# Substitutions in a minibinder against a DUF3873 domain-containing protein

The target is a DUF3873 domain-containing protein.

Target sequence: MATKMNENGVSTCKTGEKYEKFQMTVGRKRRTFYHYDYRDTADNELFSCVKPTLEECRRQCNEWLKKKEDKK

Starting binder sequence: SEEEEEIEFDEEDLAILRAIKAAAARGGDPEEIFALIQEIIDRAPEGEQLDYFAKIMDELSPHLSRSTRRELIILFPAKNGLDVEFEDEN

A model of the two together, with the target as the first chain:
Amino acid sequence: MATKMNENGVSTCKTGEKYEKFQMTVGRKRRTFYHYDYRDTADNELFSCVKPTLEECRRQCNEWLKKKEDKK
Amino acid sequence: SEEEEEIEFDEEDLAILRAIKAAAARGGDPEEIFALIQEIIDRAPEGEQLDYFAKIMDELSPHLSRSTRRELIILFPAKNGLDVEFEDEN
Repeated sequence: MATKMNENGVSTCKTGEKYEKFQMTVGRKRRTFYHYDYRDTADNELFSCVKPTLEECRRQCNEWLKKKEDKK
Repeated sequence: SEEEEEIEFDEEDLAILRAIKAAAARGGDPEEIFALIQEIIDRAPEGEQLDYFAKIMDELSPHLSRSTRRELIILFPAKNGLDVEFEDEN
């Protein structure tokens, strides 16, 4: 459904994304991670991961979707 | 050094991960699951605890609800004396 965009403006079949960026600091080091979920509306399955960048989360989500499509 | 950049769980850590997955399957609460996660964290090399935690959370993601995963992300810094910040994202 295209009546509303995700707040992030994601247009690459990522409708259904939910993620939070979180940062943790120990000493002088700061580490960034994304807690990422994607719900595939075709079969209601959920992909989830925790990765250092949103691009990596999306790459892994796309691999998961491709694997499902290749199964058809 | 070929593989030193990548975290590899040893046999002990893998056994604990299996126990976590079993606890999740029987509906274990976040505190129960976190105690097992902390066992792996306590054995991690100094300075790598955050990377180990992130890898554990990634491994466990398909086994946990979103709310449980988020509670673990809050529990870990609280238990380990770290700061965590969440950014306003989608």

Every structure and binding outcome described here is a computational prediction, not a measurement.

## Arg70→Tyr and Glu85→Met

Arg70, in the binder's fourth helix, forms a salt bridge with target Glu20. Glu85, in the binder's strand, forms one with target Arg30 and shares a backbone hydrogen bond with target Gln23. On assessment, the variant is predicted to underperform the running best, here the starting design, by far. Tyr70 still touches Glu20 and Met85 keeps the backbone bond, but both salt bridges vanish, which may explain the loss.

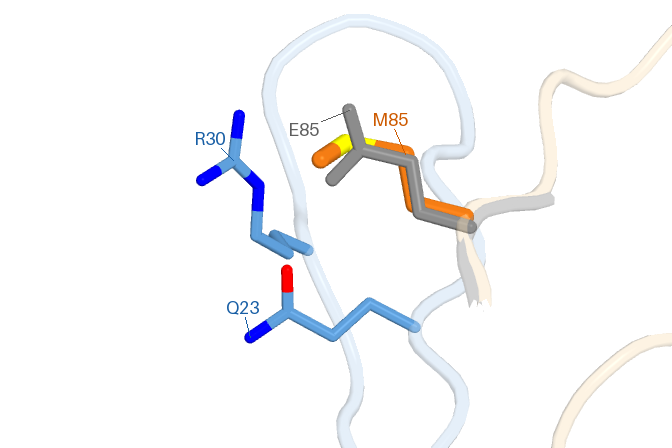
Glu85→Met near target Gln23 and Arg30, with the old side chain gray, the new one orange and target residues blue. Only one of the repeated predictions is pictured each time, with dashes for its possible hydrogen bonds; the text follows the consensus of the predictions, so the two can differ.

## Arg69→Tyr and Phe76→Trp

In the fourth helix, Arg69 hydrogen-bonds to target His35 and Ser48 and pairs with target Asp37, while Phe76 rests against target Met24. These substitutions probably leave the binder binding much less tightly. The variant has no reliable modelled placement; lost charge or added bulk could be responsible.

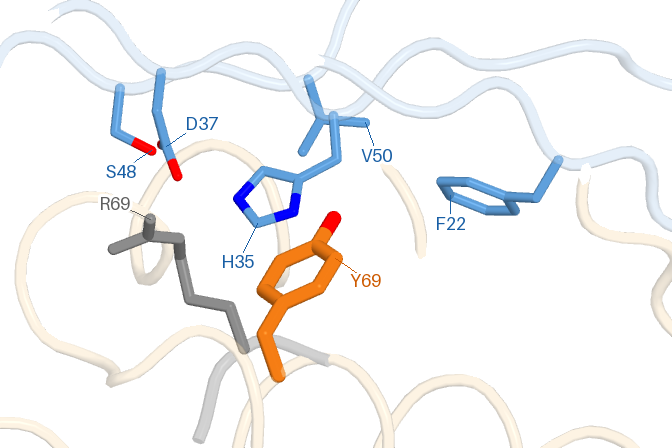
Arg69→Tyr with target Phe22, His35, Asp37 and Ser48.

## Met57→Trp and Glu87→Asn

Met57, in the third helix, contacts target Val50. Glu87, in the strand, lies against target Lys21 and bonds to its backbone. Against the running best, the variant is at a large predicted disadvantage. Its position on the target is uncertain, so crowding by tryptophan is only a guess.

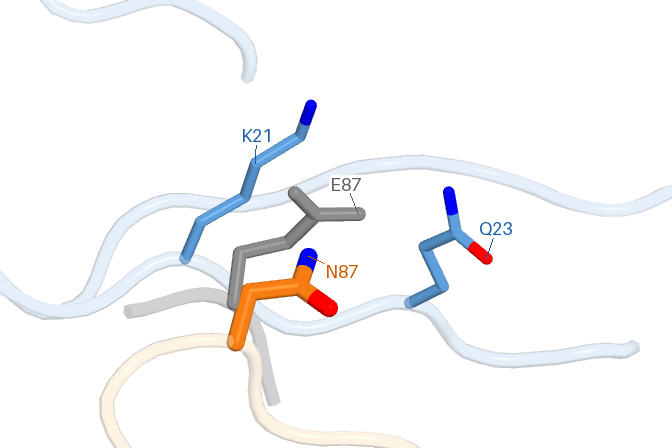
Glu87→Asn with target Lys21 and Gln23.

## Pro77→Met and Asn90→Phe

Pro77, in the fourth helix, touches target Met24, and the binder's terminal Asn90 hydrogen-bonds to the backbones of target Glu17 and Tyr19. For this binder, the pair is predicted to hinder binding. Met77 still reaches Met24, but Phe90 only grazes Tyr19. Binder Asp83 also loses its backbone bond to target Thr25, suggesting that the strand pairing loosens at both ends.

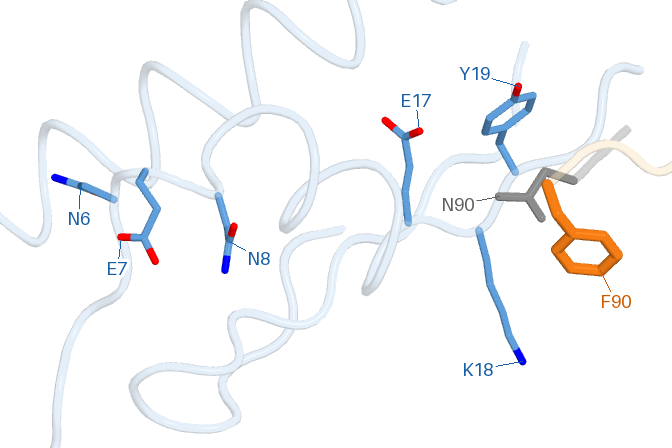
Asn90→Phe with target Glu17, Lys18 and Tyr19.

## Arg66→Leu and Arg69→Gln

Arg66, in the fourth helix, forms salt bridges with target Glu20 and Asp37 and touches target Lys18 and His35. Arg69 also pairs with Asp37. Assessed by prediction, the variant falls far short of the running best. No dependable arrangement emerges, plausibly because neutral side chains leave this acidic patch poorly compensated.

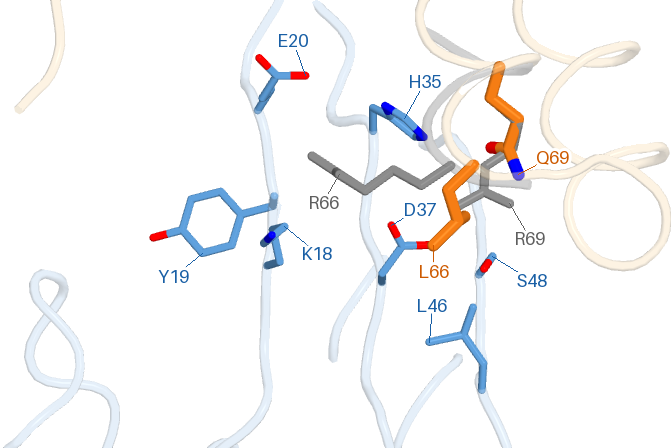
Arg66→Leu and Arg69→Gln laid onto the earlier design's pose, with target Glu20, His35 and Asp37.

## Arg69→Tyr and Glu87→Ser

Arg69 links target His35, Asp37 and Ser48, while Glu87 lies along target Lys21. The substitutions probably weaken binding greatly. Tyr69 settles against target Phe22 and His35, and Ser87 keeps only the backbone bond. Binder Met57 also loses target Val50. The aromatic contacts seem a poor exchange for the Asp37 salt bridge, although Ser87 may contribute.

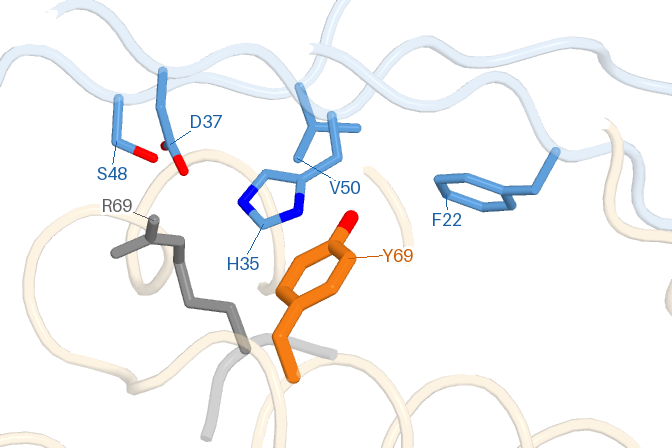
Arg69→Tyr with target Phe22, His35, Asp37 and Ser48.

## Arg66→Lys and Glu89→Arg

Arg66 spans target Glu20 and Asp37, and Glu89, in the binder's tail, touches Glu20. Between this variant and the running best, the predicted advantage goes to the running best. Lys66 pairs only with Asp37, Arg89 lies against target Tyr19, and binder Glu85 loses its salt bridge. Lysine's compact amino group may be unable to span both acids as arginine's guanidinium does.

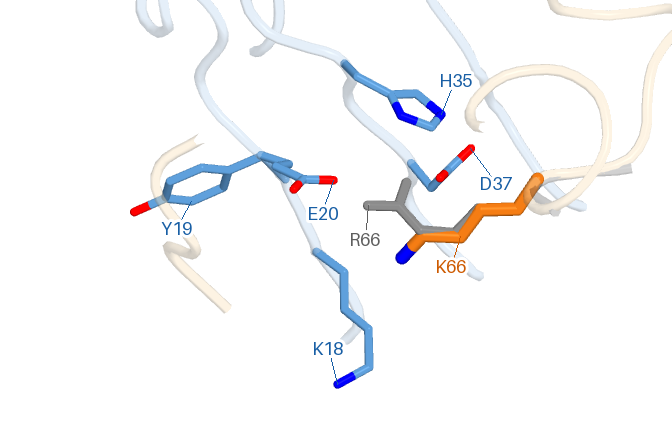
Arg66→Lys with target Lys18, Glu20, His35 and Asp37.

## Arg69→Ala and Arg70→Phe

These neighboring arginines pair with target Asp37 and Glu20, respectively. Replacing them is predicted to hinder binding severely. The variant cannot be placed with confidence, consistent with a need for positive charge opposite these acids.

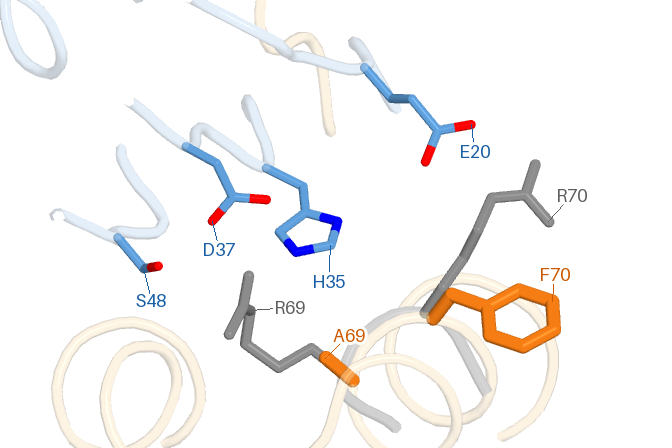
Arg69→Ala and Arg70→Phe laid onto the earlier design's pose, with target Glu20, His35, Asp37 and Ser48.

## Arg66→Ser and Ile73→Tyr

Arg66 engages target Glu20 and Asp37, and Ile73, further along the helix, sits against target Phe22 and His35. In the computed assessment, the variant badly underperforms the running best. Its binding geometry is unresolved. Serine cannot form the salt bridges, and tyrosine may be too large for isoleucine's place.

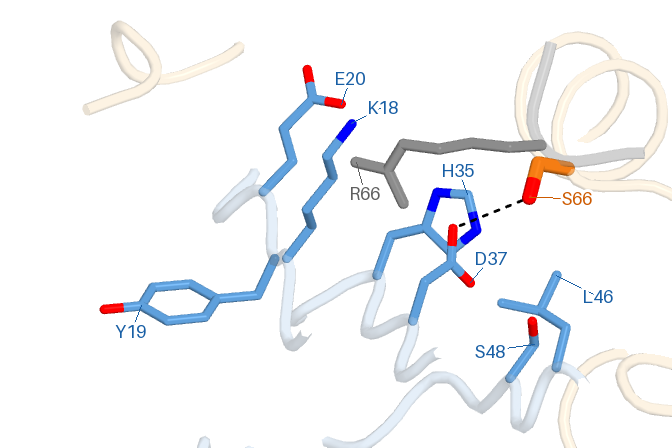
Arg66→Ser with target Lys18, Glu20, His35 and Asp37.

## Arg66→His and Ile73→Glu

The same positions change, Arg66 facing the target's acids and Ile73 facing its Phe22 and His35 rings. The binder probably holds the target far less tightly, and again lacks a trustworthy placement. Histidine is short and mostly neutral, while glutamate would bring charge to a nonpolar contact; either could be costly.

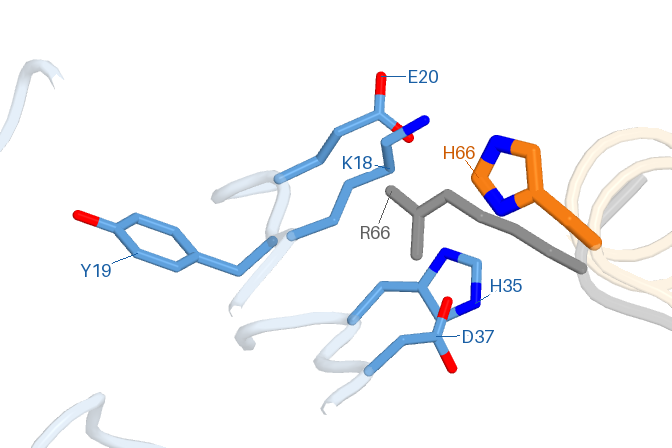
Arg66→His laid onto the earlier design's pose, with target Glu20, His35 and Asp37.

## Leu50→Ile and Glu87→Thr

Leu50, in the third helix, contacts target Met24, Val26 and Arg31, and Glu87 pairs with the backbone of target Lys21. The predicted comparison gives a large advantage to the variant, which becomes the running best. Ile50 keeps leucine's contacts and adds target Phe33, while Thr87 retains the backbone bond. Fuller hydrophobic packing and threonine's preference for strands are both plausible causes, and their shares cannot be separated.

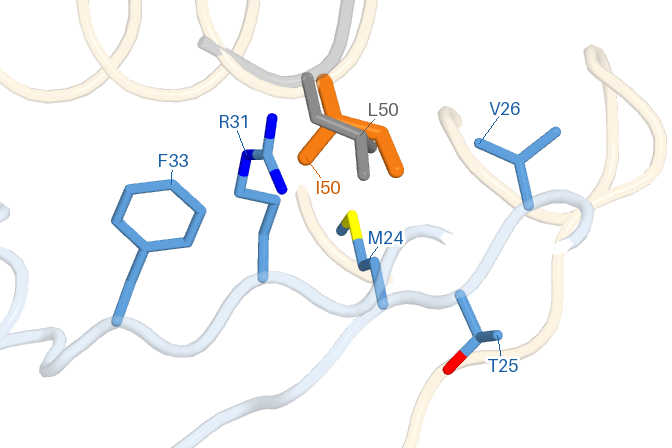
Leu50→Ile with target Met24, Val26, Arg31 and Phe33.

## Ile73→Val and Glu89→Asn

Ile73 contacts target Phe22 and His35, while Glu89 now only brushes target Tyr19. For this binder, the pair is expected to be strongly detrimental. Asn89 lies against Tyr19, but Val73 no longer reaches His35. Binder Arg66 also loses His35, and Ile50 loses target Phe33, so the shorter valine may leave the interface underfilled.

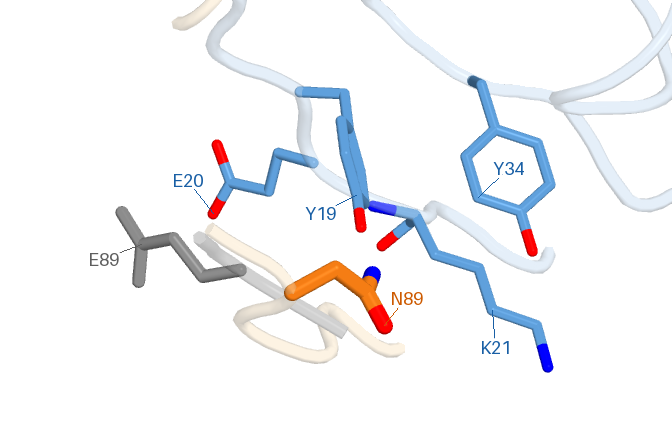
Glu89→Asn with target Tyr19, Glu20 and Lys21.

## Ala54→Tyr and Arg70→Lys

Ala54, in the third helix, touches target Phe33, and Arg70 pairs with target Glu20. Once assessed, the variant is predicted to trail the running best widely. Yet Tyr54 adds target Val50, Lys51 and Pro52, and Lys70 preserves the salt bridge. The contacts do not explain this result.

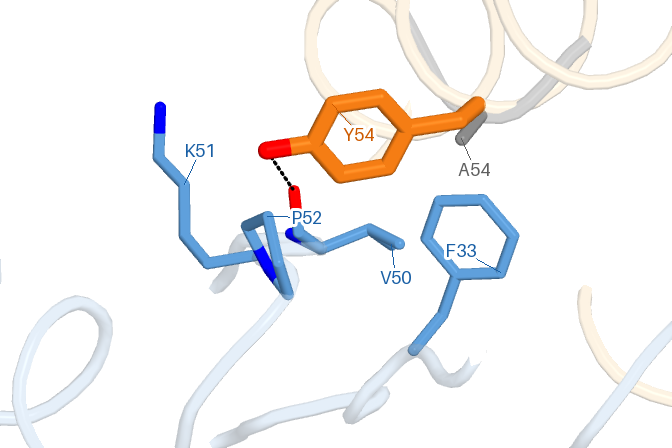
Ala54→Tyr with target Phe33, Val50, Lys51 and Pro52.

## Arg69→Ile and Val84→Ile

Arg69 bonds to target His35 and Asp37, and Val84, in the strand, touches target Met24. The substitutions probably leave binding much weaker. Ile69 contacts target His35 and Ser48, and Ile84 adds target Phe22, but the binder shifts and its Asp58 loses target Val50. Removing the Asp37 salt bridge may free the binder to slide.

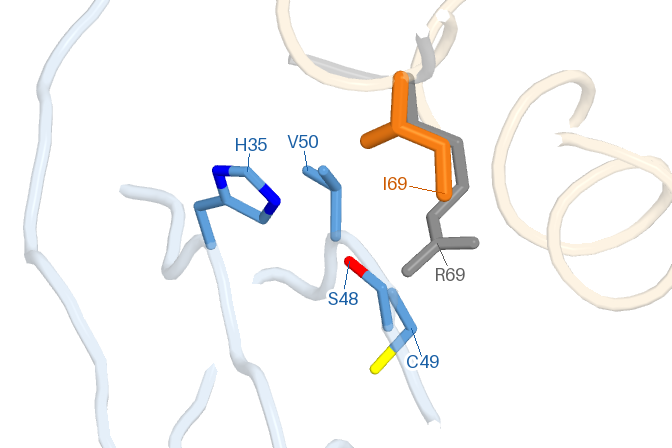
Arg69→Ile with target His35, Ser48, Cys49 and Val50, the old binder laid onto the new pose.

## Arg70→Tyr and Thr87→Val

Arg70 pairs with target Glu20, and Thr87 with the backbone of target Lys21. Compared with this variant, the running best holds a wide predicted advantage. Tyr70 hydrogen-bonds to Glu20 and touches target His35, while Val87 adds contact with Lys21 and target Gln23. These gains apparently do not offset the lost salt bridge and the detachment of binder Asn90 from target Glu17.

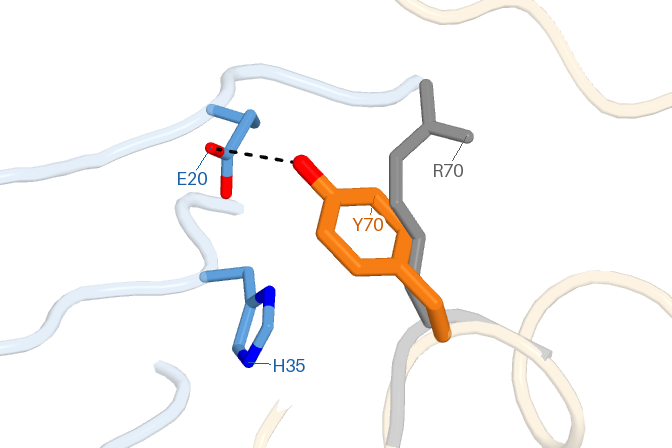
Arg70→Tyr with target Glu20 and His35.

## Asp51→Asn and Asp58→Glu

In the third helix, Asp51 forms a salt bridge with target Arg31. Asp58 forms one with target Lys51 and hydrogen-bonds to the backbone of target Val50. This pair is predicted to hinder binding greatly. Asn51 offers Arg31 only a neutral hydrogen bond, and Glu58 keeps its salt bridge but loses Val50. Charge may matter at the first position and length at the second.

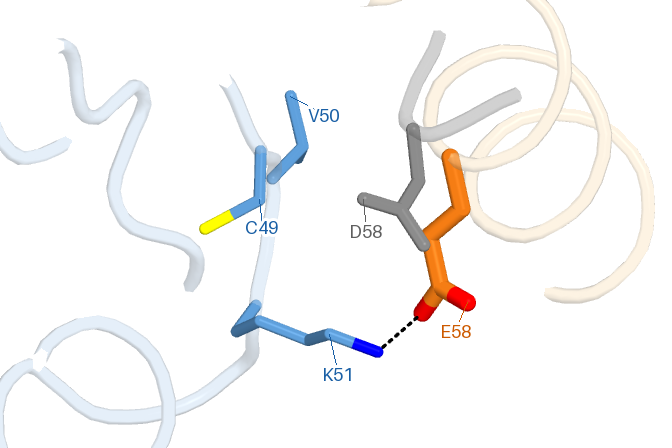
Asp58→Glu with target Cys49, Val50 and Lys51.

## Pro62→Met and Arg69→Lys

Pro62, in the loop between the third and fourth helices, makes no steady target contact. Arg69 bonds to target His35 and Asp37. On assessment, the variant is predicted to outperform the running best, and replaces it. Met62 reaches target Phe47 and Ser48, while Lys69 keeps the Asp37 salt bridge and hydrogen-bonds to Ser48. The gain may come from new packing with the charge preserved, though neither substitution is isolated.

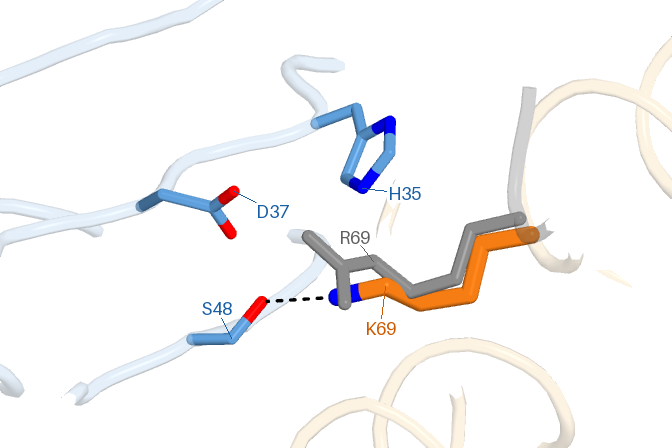
Arg69→Lys with target His35, Asp37 and Ser48.

## Arg66→Phe and Phe86→Leu

Arg66 pairs with target Glu20 and Asp37 but sits near the like-charged target Lys18. Phe86, in the strand, contacts Glu20 and target Phe22. The substitutions probably leave the binder binding less tightly. Phe66 spreads across the site, adding target Tyr19, while Leu86 retains only Phe22. Lost salt bridges likely outweigh any relief from repulsion.

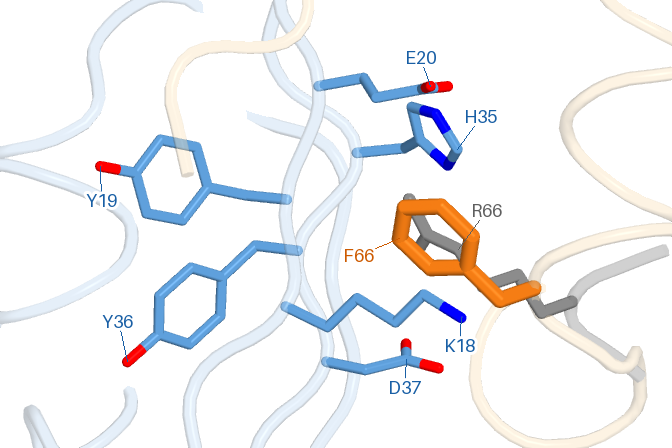
Arg66→Phe with target Lys18, Tyr19, Glu20, His35 and Asp37.

## Final design and the target's preferences

The best design carries Leu50→Ile, Pro62→Met, Arg69→Lys and Glu87→Thr. It has a confidently modelled interface and is predicted to bind far better than the starting design.

Final binder sequence: SEEEEEIEFDEEDLAILRAIKAAAARGGDPEEIFALIQEIIDRAPEGEQIDYFAKIMDELSMHLSRSTKRELIILFPAKNGLDVEFTDEN

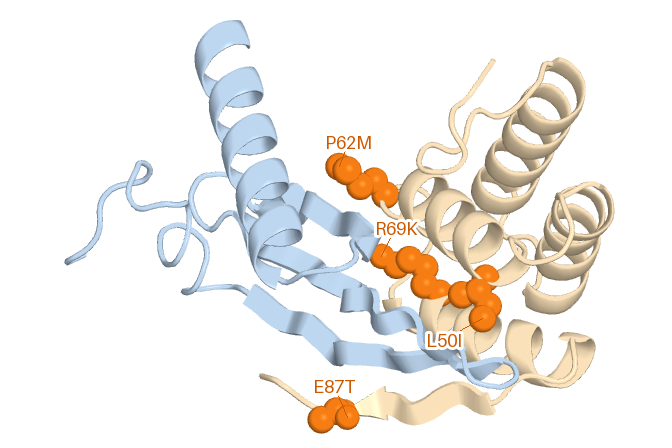
The final complex, with the target pale blue, the binder pale orange and side chains that differ from the start as orange spheres.

Because substitutions came in pairs, preferences at single positions are inferences. The predictions favor positive side chains opposite target Glu20 and Asp37: arginine at binder positions 66 and 70, and lysine or arginine at 69. They also favor aspartates at binder positions 51 and 58, facing target Arg31 and Lys51.

Nonpolar side chains of suitable size complete the fit. Binder Ile50 meets target Met24, Val26 and Phe33, binder Ile73 meets target Phe22 and His35, and binder Met62 reaches target Phe47. The binder's strand should stay paired with target Lys21, Gln23 and Thr25, with threonine favored at binder position 87.

The predictions disfavor neutral replacements for the salt-bridging residues, even ones that touch more of the target. Variants with large aromatics at binder positions 54, 57, 73 or 90, tryptophan at 76, or valine or glutamate at 73 also fare worse.